# Side-chain replacements in an antibody Fv directed at a Tsi6 family immunity protein

The surface covered by the binder lay on a Tsi6 family immunity protein from Gammaproteobacteria. It comprised helical faces bearing aliphatic and aromatic side chains, an acidic loop, and a stretch near the C-terminus. All structures and binding changes were computed from modelled interfaces, not measured.

Target sequence: MDTAQQIEWAAKQVEALPHELSWRTSVLRQLQYCQAVLSGTEPPERLEELTMGIIAVRELEGWQPEELPSTISAVQYELQQRYLPYAAKVRLGIHRRT

Starting Fv: VH: DVQLQESGPSLVKPSQTLSLTCSVTGDQIIGVLRSWIRKFPGNRLEYMGYVFFGNYIEYNPSLKSRISITRDTSKNQYYLDLNSVTTEDTATYYCANSLTGYWGQGTLVTVSA VL: DIVLTQSPATLSVTPGNSVSLSCRASQSVSRKLHWYQQKSHESPRLLIKAASLRESGIPSRFSGSGSGTDFTLSINSVETEDFGMYFCQQFSSDFSTFGGGTKLEIK

The two are predicted to dock like this:
């Protein structure tokens, strides 16, 4: 799946989760923001503020589908690599020397 | 196939810093919690801490003043530094990915004068 | 810290018999508990994740149950290869902890 497909799939999975989970709405909004960045309707500056990856790996470990935490994390990482400037990548510790 | 491999010295003197490397192959270190765990003589396991991208780091409170876990995504490695070691830090050290059940083979580190 | 108490500390069993191993948490961990097997000179092997989900490649004689504070690993018809240490691990809080282990040994 490409990044846009991963966002759509992940959002569908998160929407199906119990509504009483306090972090559910936050993760959905972050995925929607990511979708808007990919489509060019939102600027990418807030990608540095994403928390959906750490939320997913901490809260969804052992949940079904098993791919959901890694998919959410991969979306965050890919967009942060693609769109963030060098200084922001260094602050996040995700800078790659190519 | 995902593999995790610990490397570093097997003998460290008291008061020195224990430094270990976990090399990950077959997967990127991004996307899961990257952990260090140690097993003491007598079969007690201790979770030491984890790192996740975006500078999320959590340490065992008992180690908080002495431990540092860092990563280098370009080398696909993450690291453990444990400062001011004593003989009580003698253990087998593992790097692990608990979400997918992968553990390294472990490396015995002995702290001795 | 969430304390995990495993009992018994040692369990002696004749191959072919069934056993249950207990892990109790000092506060609720929901279903966020893993079970591991560790044989001498080997790395821990994940058996059961999220209280009851058997990991791929694990024999069906292993099963896990429980939620909240009280968890059980069951081994039906123990085989000689099953002897070793068994640990539970919680991942409910920001910081994970392990139980003290149960040694499964031949009677």
């Amino acid at each position: 799946m490409d990044t846009a497909q991963q966002i759509e799939w992940a959002a569908k999975q998160v929407e199906a989760l119990p509504h009483e989970l306090s972090w559910r709405t936050s993760v959905l909004r972050q995925l929607q923001y990511c979708q808007a960045v990919l489509s060019g309707t939102e600027p990418p500056e807030r990608l540095e503020e994403l928390t959906m990856g750490i939320i997913a790996v901490r809260e969804l470990e052992g949940w079904q589908p098993e791919e959901l935490p890694s998919t959410i994390s991969a979306v965050q990482y890919e967009l942060q690599q693609r769109y963030l400037p060098y200084a922001a990548k260094v602050r996040l510790g995700i800078h790659r020397r190519t | 196939d995902v593999q995790l491999q610990e490397s570093g010295p097997s003998l460290v003197k008291p008061s020195q810093t224990l430094s270990l490397t976990c090399s990950v192959t077959g997967d990127q270190i991004i996307g899961v919690l990257r952990s260090w765990i140690r097993k003491f003589p007598g079969n007690r396991l201790e979770y030491m801490g984890y790192v996740f991208f975006g500078n999320y780091i959590e340490y065992n409170p008992s180690l908080k003043s002495r431990i540092s876990i860092t990563r280098d995504t370009s080398k696909n490695q993450y690291y453990l530094d444990l400062n001011s070691v004593t003989t009580e830090d003698t253990a087998t050290y593992y790097c692990a990915n608990s979400l997918t059940g992968y553990w390294g083979q472990g490396t015995l580190v002995t702290v001795s004068a | 810290d969430i304390v995990l108490t495993q009992s018994p500390a040692t369990l002696s069993v004749t191959p072919g018999n069934s056993v249950s191993l207990s892990c109790r948490a000092s506060q609720s961990v929901s279903r966020k508990l893993h079970w591991y097997q560790q044989k001498s000179h080997e790395s821990p092997r994940l058996l059961i994740k999220a209280a009851s989900l058997r990991e791929s490649g694990i024999p069906s004689r292993f099963s896990g149950s429980g939620s909240g504070t009280d968890f059980t690993l069951s081994i039906n018809s123990v085989e000689t290869e099953d002897f070793g240490m068994y640990f539970c691990q919680q991942f409910s809080s920001d910081f994970s902890t392990f139980g003290g282990g149960t040694k499964l040994e031949i009677k």

Numbering runs sequentially along each chain rather than by an antibody scheme. Binder residues are marked VH or VL, and unmarked residues belong to the target. Each round modified the reference, the best design up to that point.

## 1. VH Y56A + VL K32N

VH Y56 rested against I54, and VL K32 formed a salt bridge with E59. The replacements were predicted to loosen the binder's hold, and were dropped. VH A56 still reached I54, but VL N32 had no steady partner, and contacts with the acidic loop rearranged. The lost charge or the smaller nonpolar surface could have been responsible.

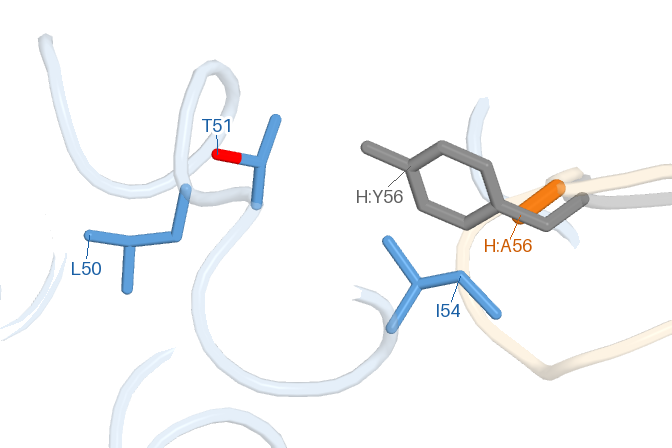
VH Y56A beside L50, T51 and I54, with the old side chain gray, the new one orange and target residues blue. Dashes in these pictures mark polar contacts in a single prediction; the text goes by what most predictions agree on, which may be fewer bonds.

## 2. VH F53I + VL L53S

VH F53 lay against S73, Q76, Y77 and I94, while VL L53 grazed G62 and Q64. Predicted binding deteriorated, and the reference stood. VH I53 retained only I94, and VL S53 only a glancing contact with G62. The shorter, branched isoleucine probably could not reach the helix, although its effect was not isolated.

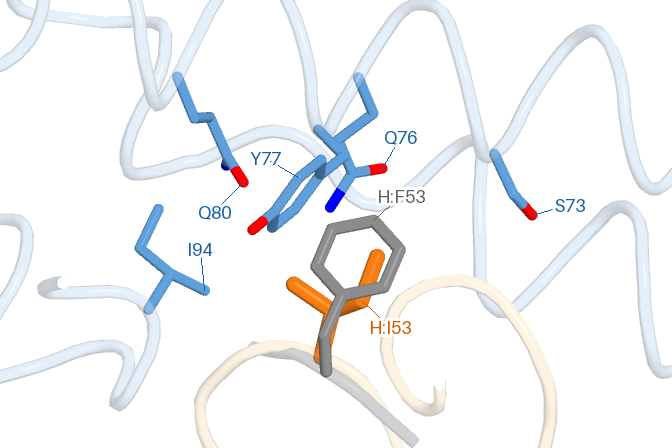
VH F53I with S73, Q76, Y77, Q80 and I94.

## 3. VH F52Y + VL unchanged, VH L99Q

VH F52 covered G53, I54 and V57, and VH L99 touched E61. The pair was predicted to make a better binder and became the reference. VH Y52 kept the ring contacts and added hydrogen bonds to S73 and the G53 backbone. VH Q99 lay against V57 and E61 and bonded to the V57 backbone. Both apparently added polar bonds without sacrificing packing, so neither could be credited alone.

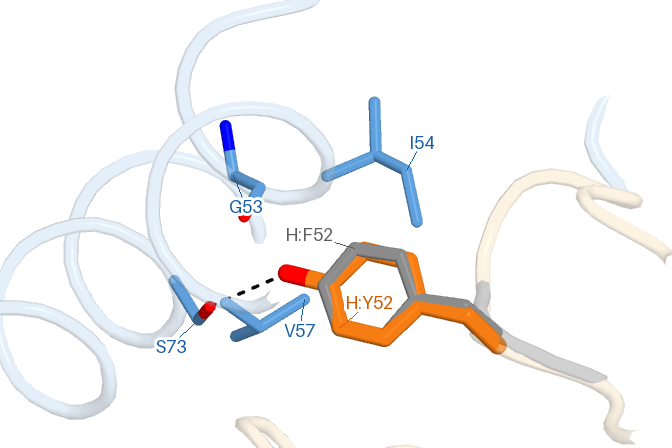
VH F52Y with G53, I54, V57 and S73.

## 4. VH F53M + VH S98L

VH F53 contacted S73, Q76, Y77 and I94, whereas VH S98 only brushed E61. The modelled hold became looser, and the pair was discarded. Both new side chains kept the same partners, and VH G31 gained a backbone hydrogen bond to S73. These contacts did not explain the decline.

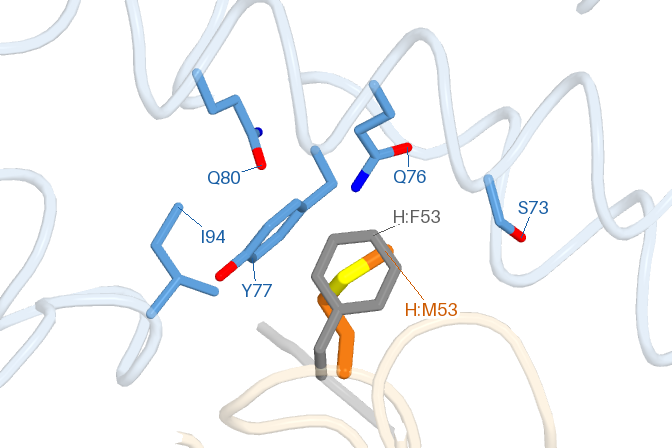
VH F53M with S73, Q76, Y77, Q80 and I94.

## 5. VH Y52S

VH Y52 spanned G53, I54 and V57 and hydrogen-bonded to S73 and the G53 backbone. Predicted binding deteriorated sharply, leaving the reference in place. The variant could not be positioned on the target with confidence. Serine's hydroxyl was evidently no substitute for a ring that covered the helix and carried a hydroxyl out to its partners.

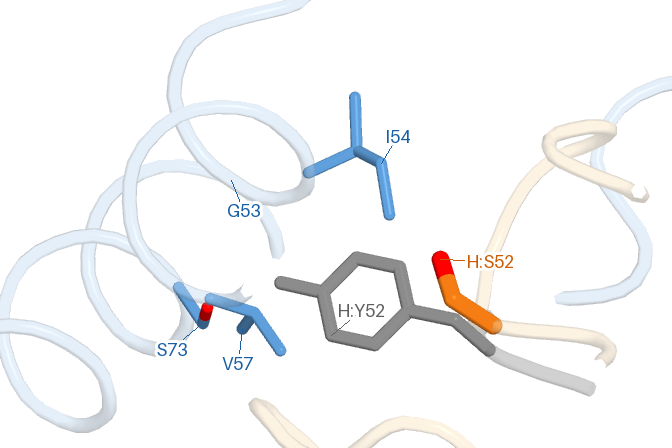
VH Y52S with G53, I54, V57 and S73.

## 6. VH Y52I + VH Q99K

VH Y52 joined G53, I54, V57 and S73, while VH Q99 engaged V57 and E61. This was predicted to be a poorer binder and was not retained. The pose shifted: VH I52 met I54, V57 and R58, and VH K99 touched E61 and bonded to the R58 backbone. Losing both tyrosine hydrogen bonds plausibly contributed, though the shift complicated attribution.

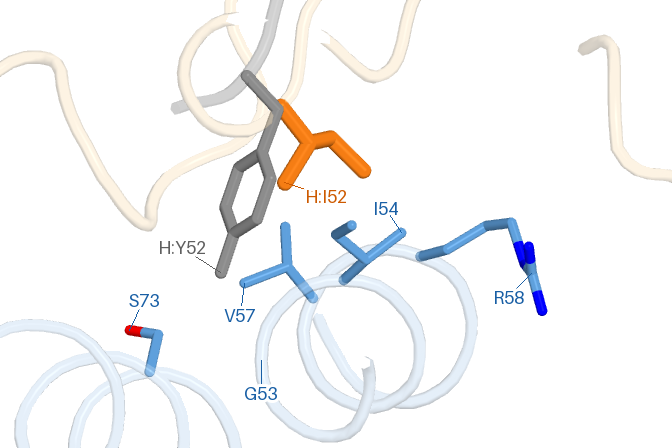
VH Y52I with G53, I54, V57, R58 and S73.

## 7. VL S96R

VL S96 had no persistent target contact. Its replacement left the predicted hold about as it was, and was not adopted. VL R96 formed a salt bridge with E61, while the backbone hydrogen bond between VH G54 and L92 disappeared. Gain and loss may have cancelled.

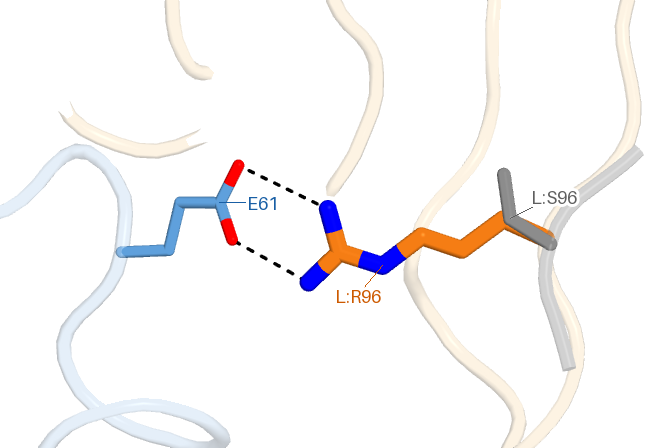
VL S96R with E61.

## 8. VH G31N + VH Y52L

VH G31 skimmed V57, S70 and S73, and VH Y52 made its ring contacts and hydrogen bonds. Computed binding fell steeply, so the reference remained. VH N31 touched A74 and bonded through its backbone to S73, but VH L52 kept only I54 and V57. The VL H34 bond to E61 also vanished. Removing tyrosine was a likely cause, though replacing the flexible glycine may have added strain.

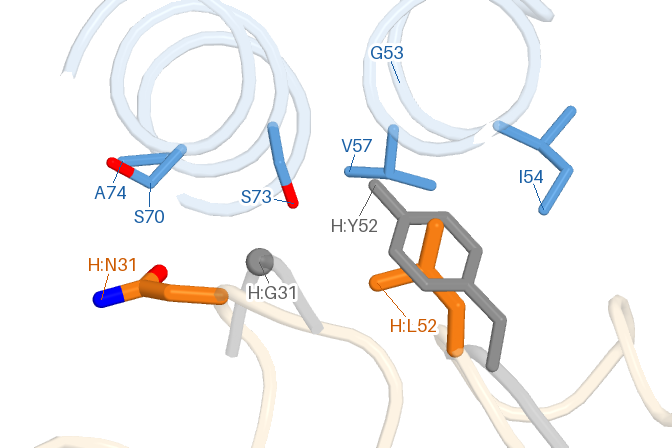
VH Y52L and VH G31N with G53, I54, V57, S70, S73 and A74.

## 9. VH I30L + VH N55I

VH I30 leaned on Y77, while VH N55 touched L92 and hydrogen-bonded to the R91 backbone. The pair was predicted to make a much poorer binder and was set aside. Both nonpolar contacts survived, but the R91 bond and the neighbouring VH G54 bond to L92 did not. This suggested that the exposed target backbone needed a polar partner, although VH I30L could also have contributed.

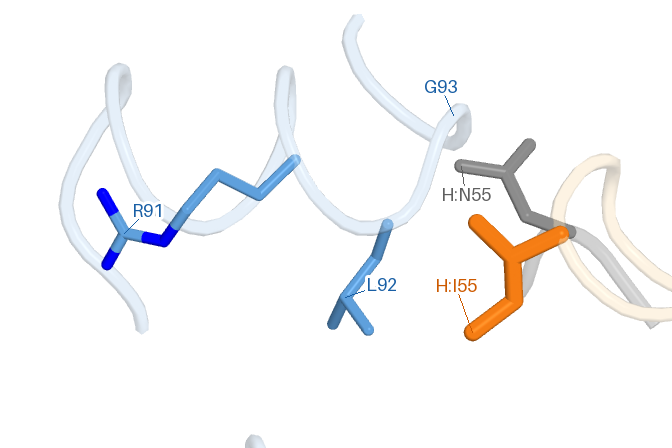
VH N55I with R91, L92 and G93.

## 10. VH I30E + VH Y52F

VH I30 contacted Y77, and the VH Y52 hydroxyl bonded to G53 and S73. The expected hold loosened, and neither replacement was kept. VH E30 stayed against Y77 and formed a salt bridge with the target's R96. VH F52 preserved the ring contacts without the hydrogen bonds, a loss that the new ion pair perhaps could not offset.

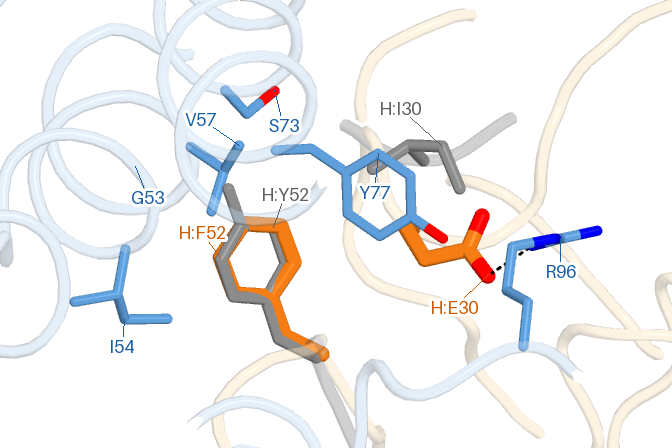
VH Y52F and VH I30E with target G53, I54, V57, S73, Y77 and R96.

## 11. VH I30G + VH Y56F

VH I30 and VH Y56 lay against Y77 and I54, respectively. Modelled binding deteriorated, and the reference was unchanged. VH F56 still met I54, whereas VH G30 merely grazed S73. Uncovering Y77 was the more visible cost, but the missing hydroxyl may also have mattered.

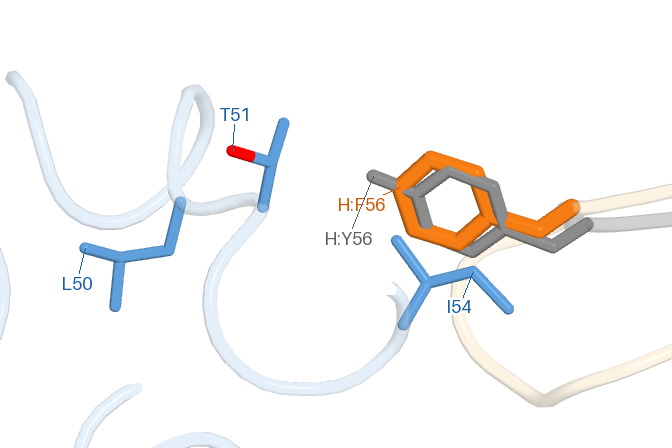
VH Y56F with L50, T51 and I54.

## 12. VL L53Q

VL L53 sat against G62 in this reference. The replacement was predicted to leave binding essentially unchanged and was not carried forward. VL Q53 added a hydrogen bond to the G62 backbone, while VH Q99 lost its bond to V57, possibly an even exchange.

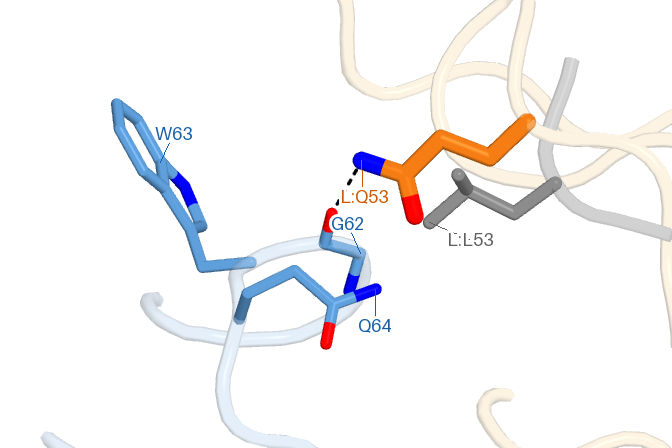
VL L53Q with G62, W63 and Q64.

## 13. VH F53M

VH F53 touched S73, Q76, Y77 and I94. The computed hold stayed about the same, as did the reference. VH M53 gave up I94 but kept the helical contacts, suggesting that a long, flexible side chain could stand in for the ring. By inference, VH S98L was the likelier liability in round 4.

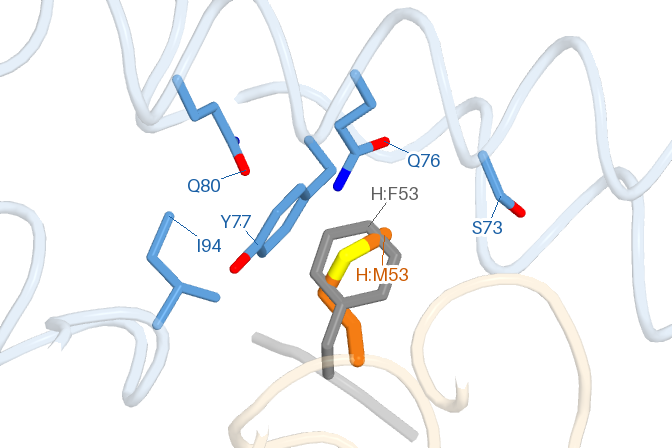
VH F53M with S73, Q76, Y77, Q80 and I94.

## 14. VH I29N

VH I29 made no lasting contact with the target. Predicted binding improved, and this design became the reference. VH N29 only brushed S70, but VH I30 and VH Y52 gained packing against S73, while VH G54 lost its bond to L92. The benefit was probably indirect, perhaps through reseating of CDR-H1.

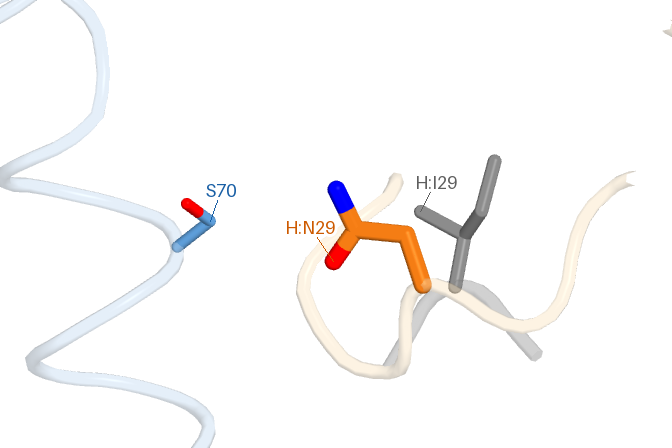
VH I29N with S70.

## 15. VH R34W

VH R34 had no steady partner on the target. The variant was predicted to be a poorer binder and was dropped. VH W34 likewise found no partner, yet VH Y52 lost its packing against S73 and VH N55 its bond to R91. The bulky indole may have disturbed CDR-H2 from within the Fv.

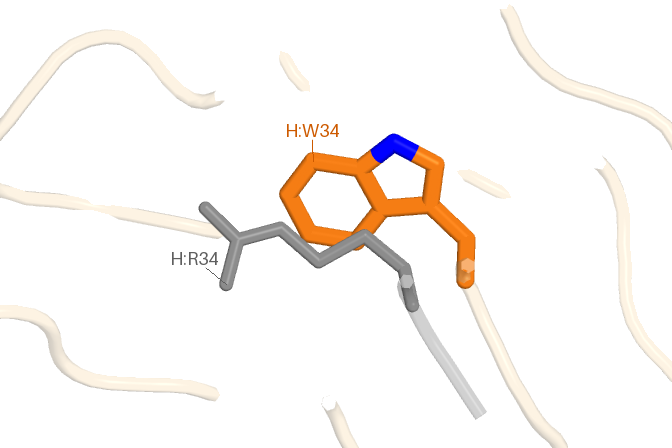
VH R34W, with no target residue near enough to be drawn.

## 16. VH F53M + VL S96R

VH F53 now contacted Q76, Y77 and I94, and VL S96 still lacked a steady partner. Together the replacements tightened the predicted hold, giving a new reference. VH M53 lay along S73, Q76 and Y77, and VL R96 formed a salt bridge with E61. New hydrogen bonds joined VH Y56 to R58 and VH T73 to the H95 backbone. Each replacement had been neutral alone, so the gain may have required their combination, the presence of VH N29, or both.

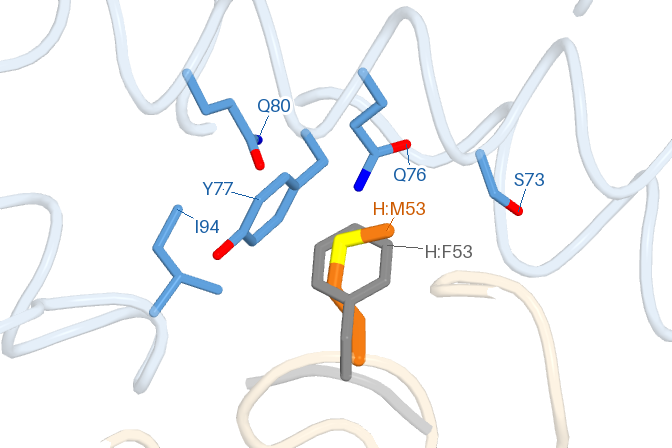
VH F53M with S73, Q76, Y77, Q80 and I94.

## 17. VH Y52H + VL H34F

VH Y52 engaged G53, I54, V57 and S73, and VL H34 touched and hydrogen-bonded to E61. Predicted binding deteriorated greatly, and the pair was rejected. VH H52 kept I54, V57 and the S73 bond but lost G53. VL F34 lay against E61 with no means of bonding to it. Weakening both regions at once probably accounted for the large decline.

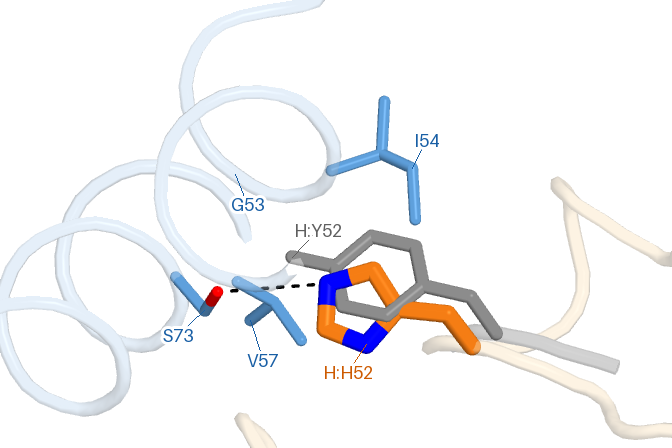
VH Y52H with G53, I54, V57 and S73.

## The final design and the preferences of the target

The best design, from round 16, carried VH I29N + VH F52Y + VH F53M + VH L99Q + VL S96R. Its interface was modelled with confidence, and it was predicted to bind far better than the starting Fv.

Final Fv: VH: DVQLQESGPSLVKPSQTLSLTCSVTGDQNIGVLRSWIRKFPGNRLEYMGYVYMGNYIEYNPSLKSRISITRDTSKNQYYLDLNSVTTEDTATYYCANSQTGYWGQGTLVTVSA VL: DIVLTQSPATLSVTPGNSVSLSCRASQSVSRKLHWYQQKSHESPRLLIKAASLRESGIPSRFSGSGSGTDFTLSINSVETEDFGMYFCQQFSSDFRTFGGGTKLEIK

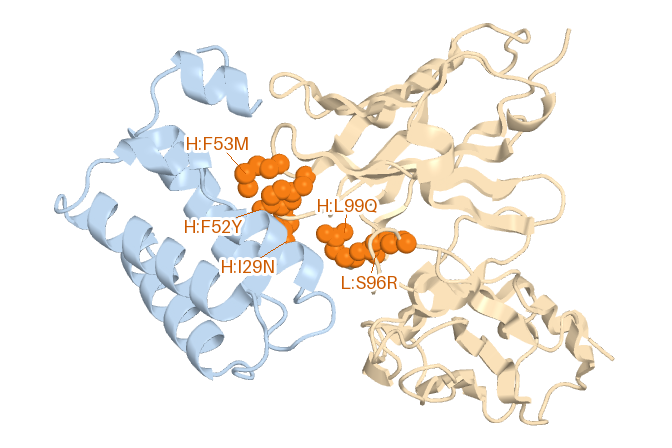
The whole final complex, with the target pale blue, the binder pale orange and side chains that differ from the start as orange spheres.

The predictions favored tyrosine at VH 52, with its ring over G53, I54 and V57 and its hydroxyl bonded to S73 and the G53 backbone. Every design that removed it fared worse, although only serine was tested alone. The helix bearing Y77 suited a nonpolar side chain at VH 30, as in isoleucine, and methionine or phenylalanine at VH 53, with asparagine helping at VH 29. Tyrosine at VH 56 covered I54, and asparagine at VH 55 supplied a polar partner for the R91 backbone.

Around the acidic loop, the favored design offered positive charges and hydrogen-bond donors: VL K32 for E59, VL K49 for E66, and VL H34 and VL R96 for E61, with VH Q99 alongside. The predictions argued against tryptophan at VH 34 and, less directly because the replacements were paired, against leucine at VH 98, shrinking the nonpolar contacts, or removing polar partners at VH 55, VL 32 and VL 34. An added salt bridge or hydrogen bond did not by itself ensure better predicted binding.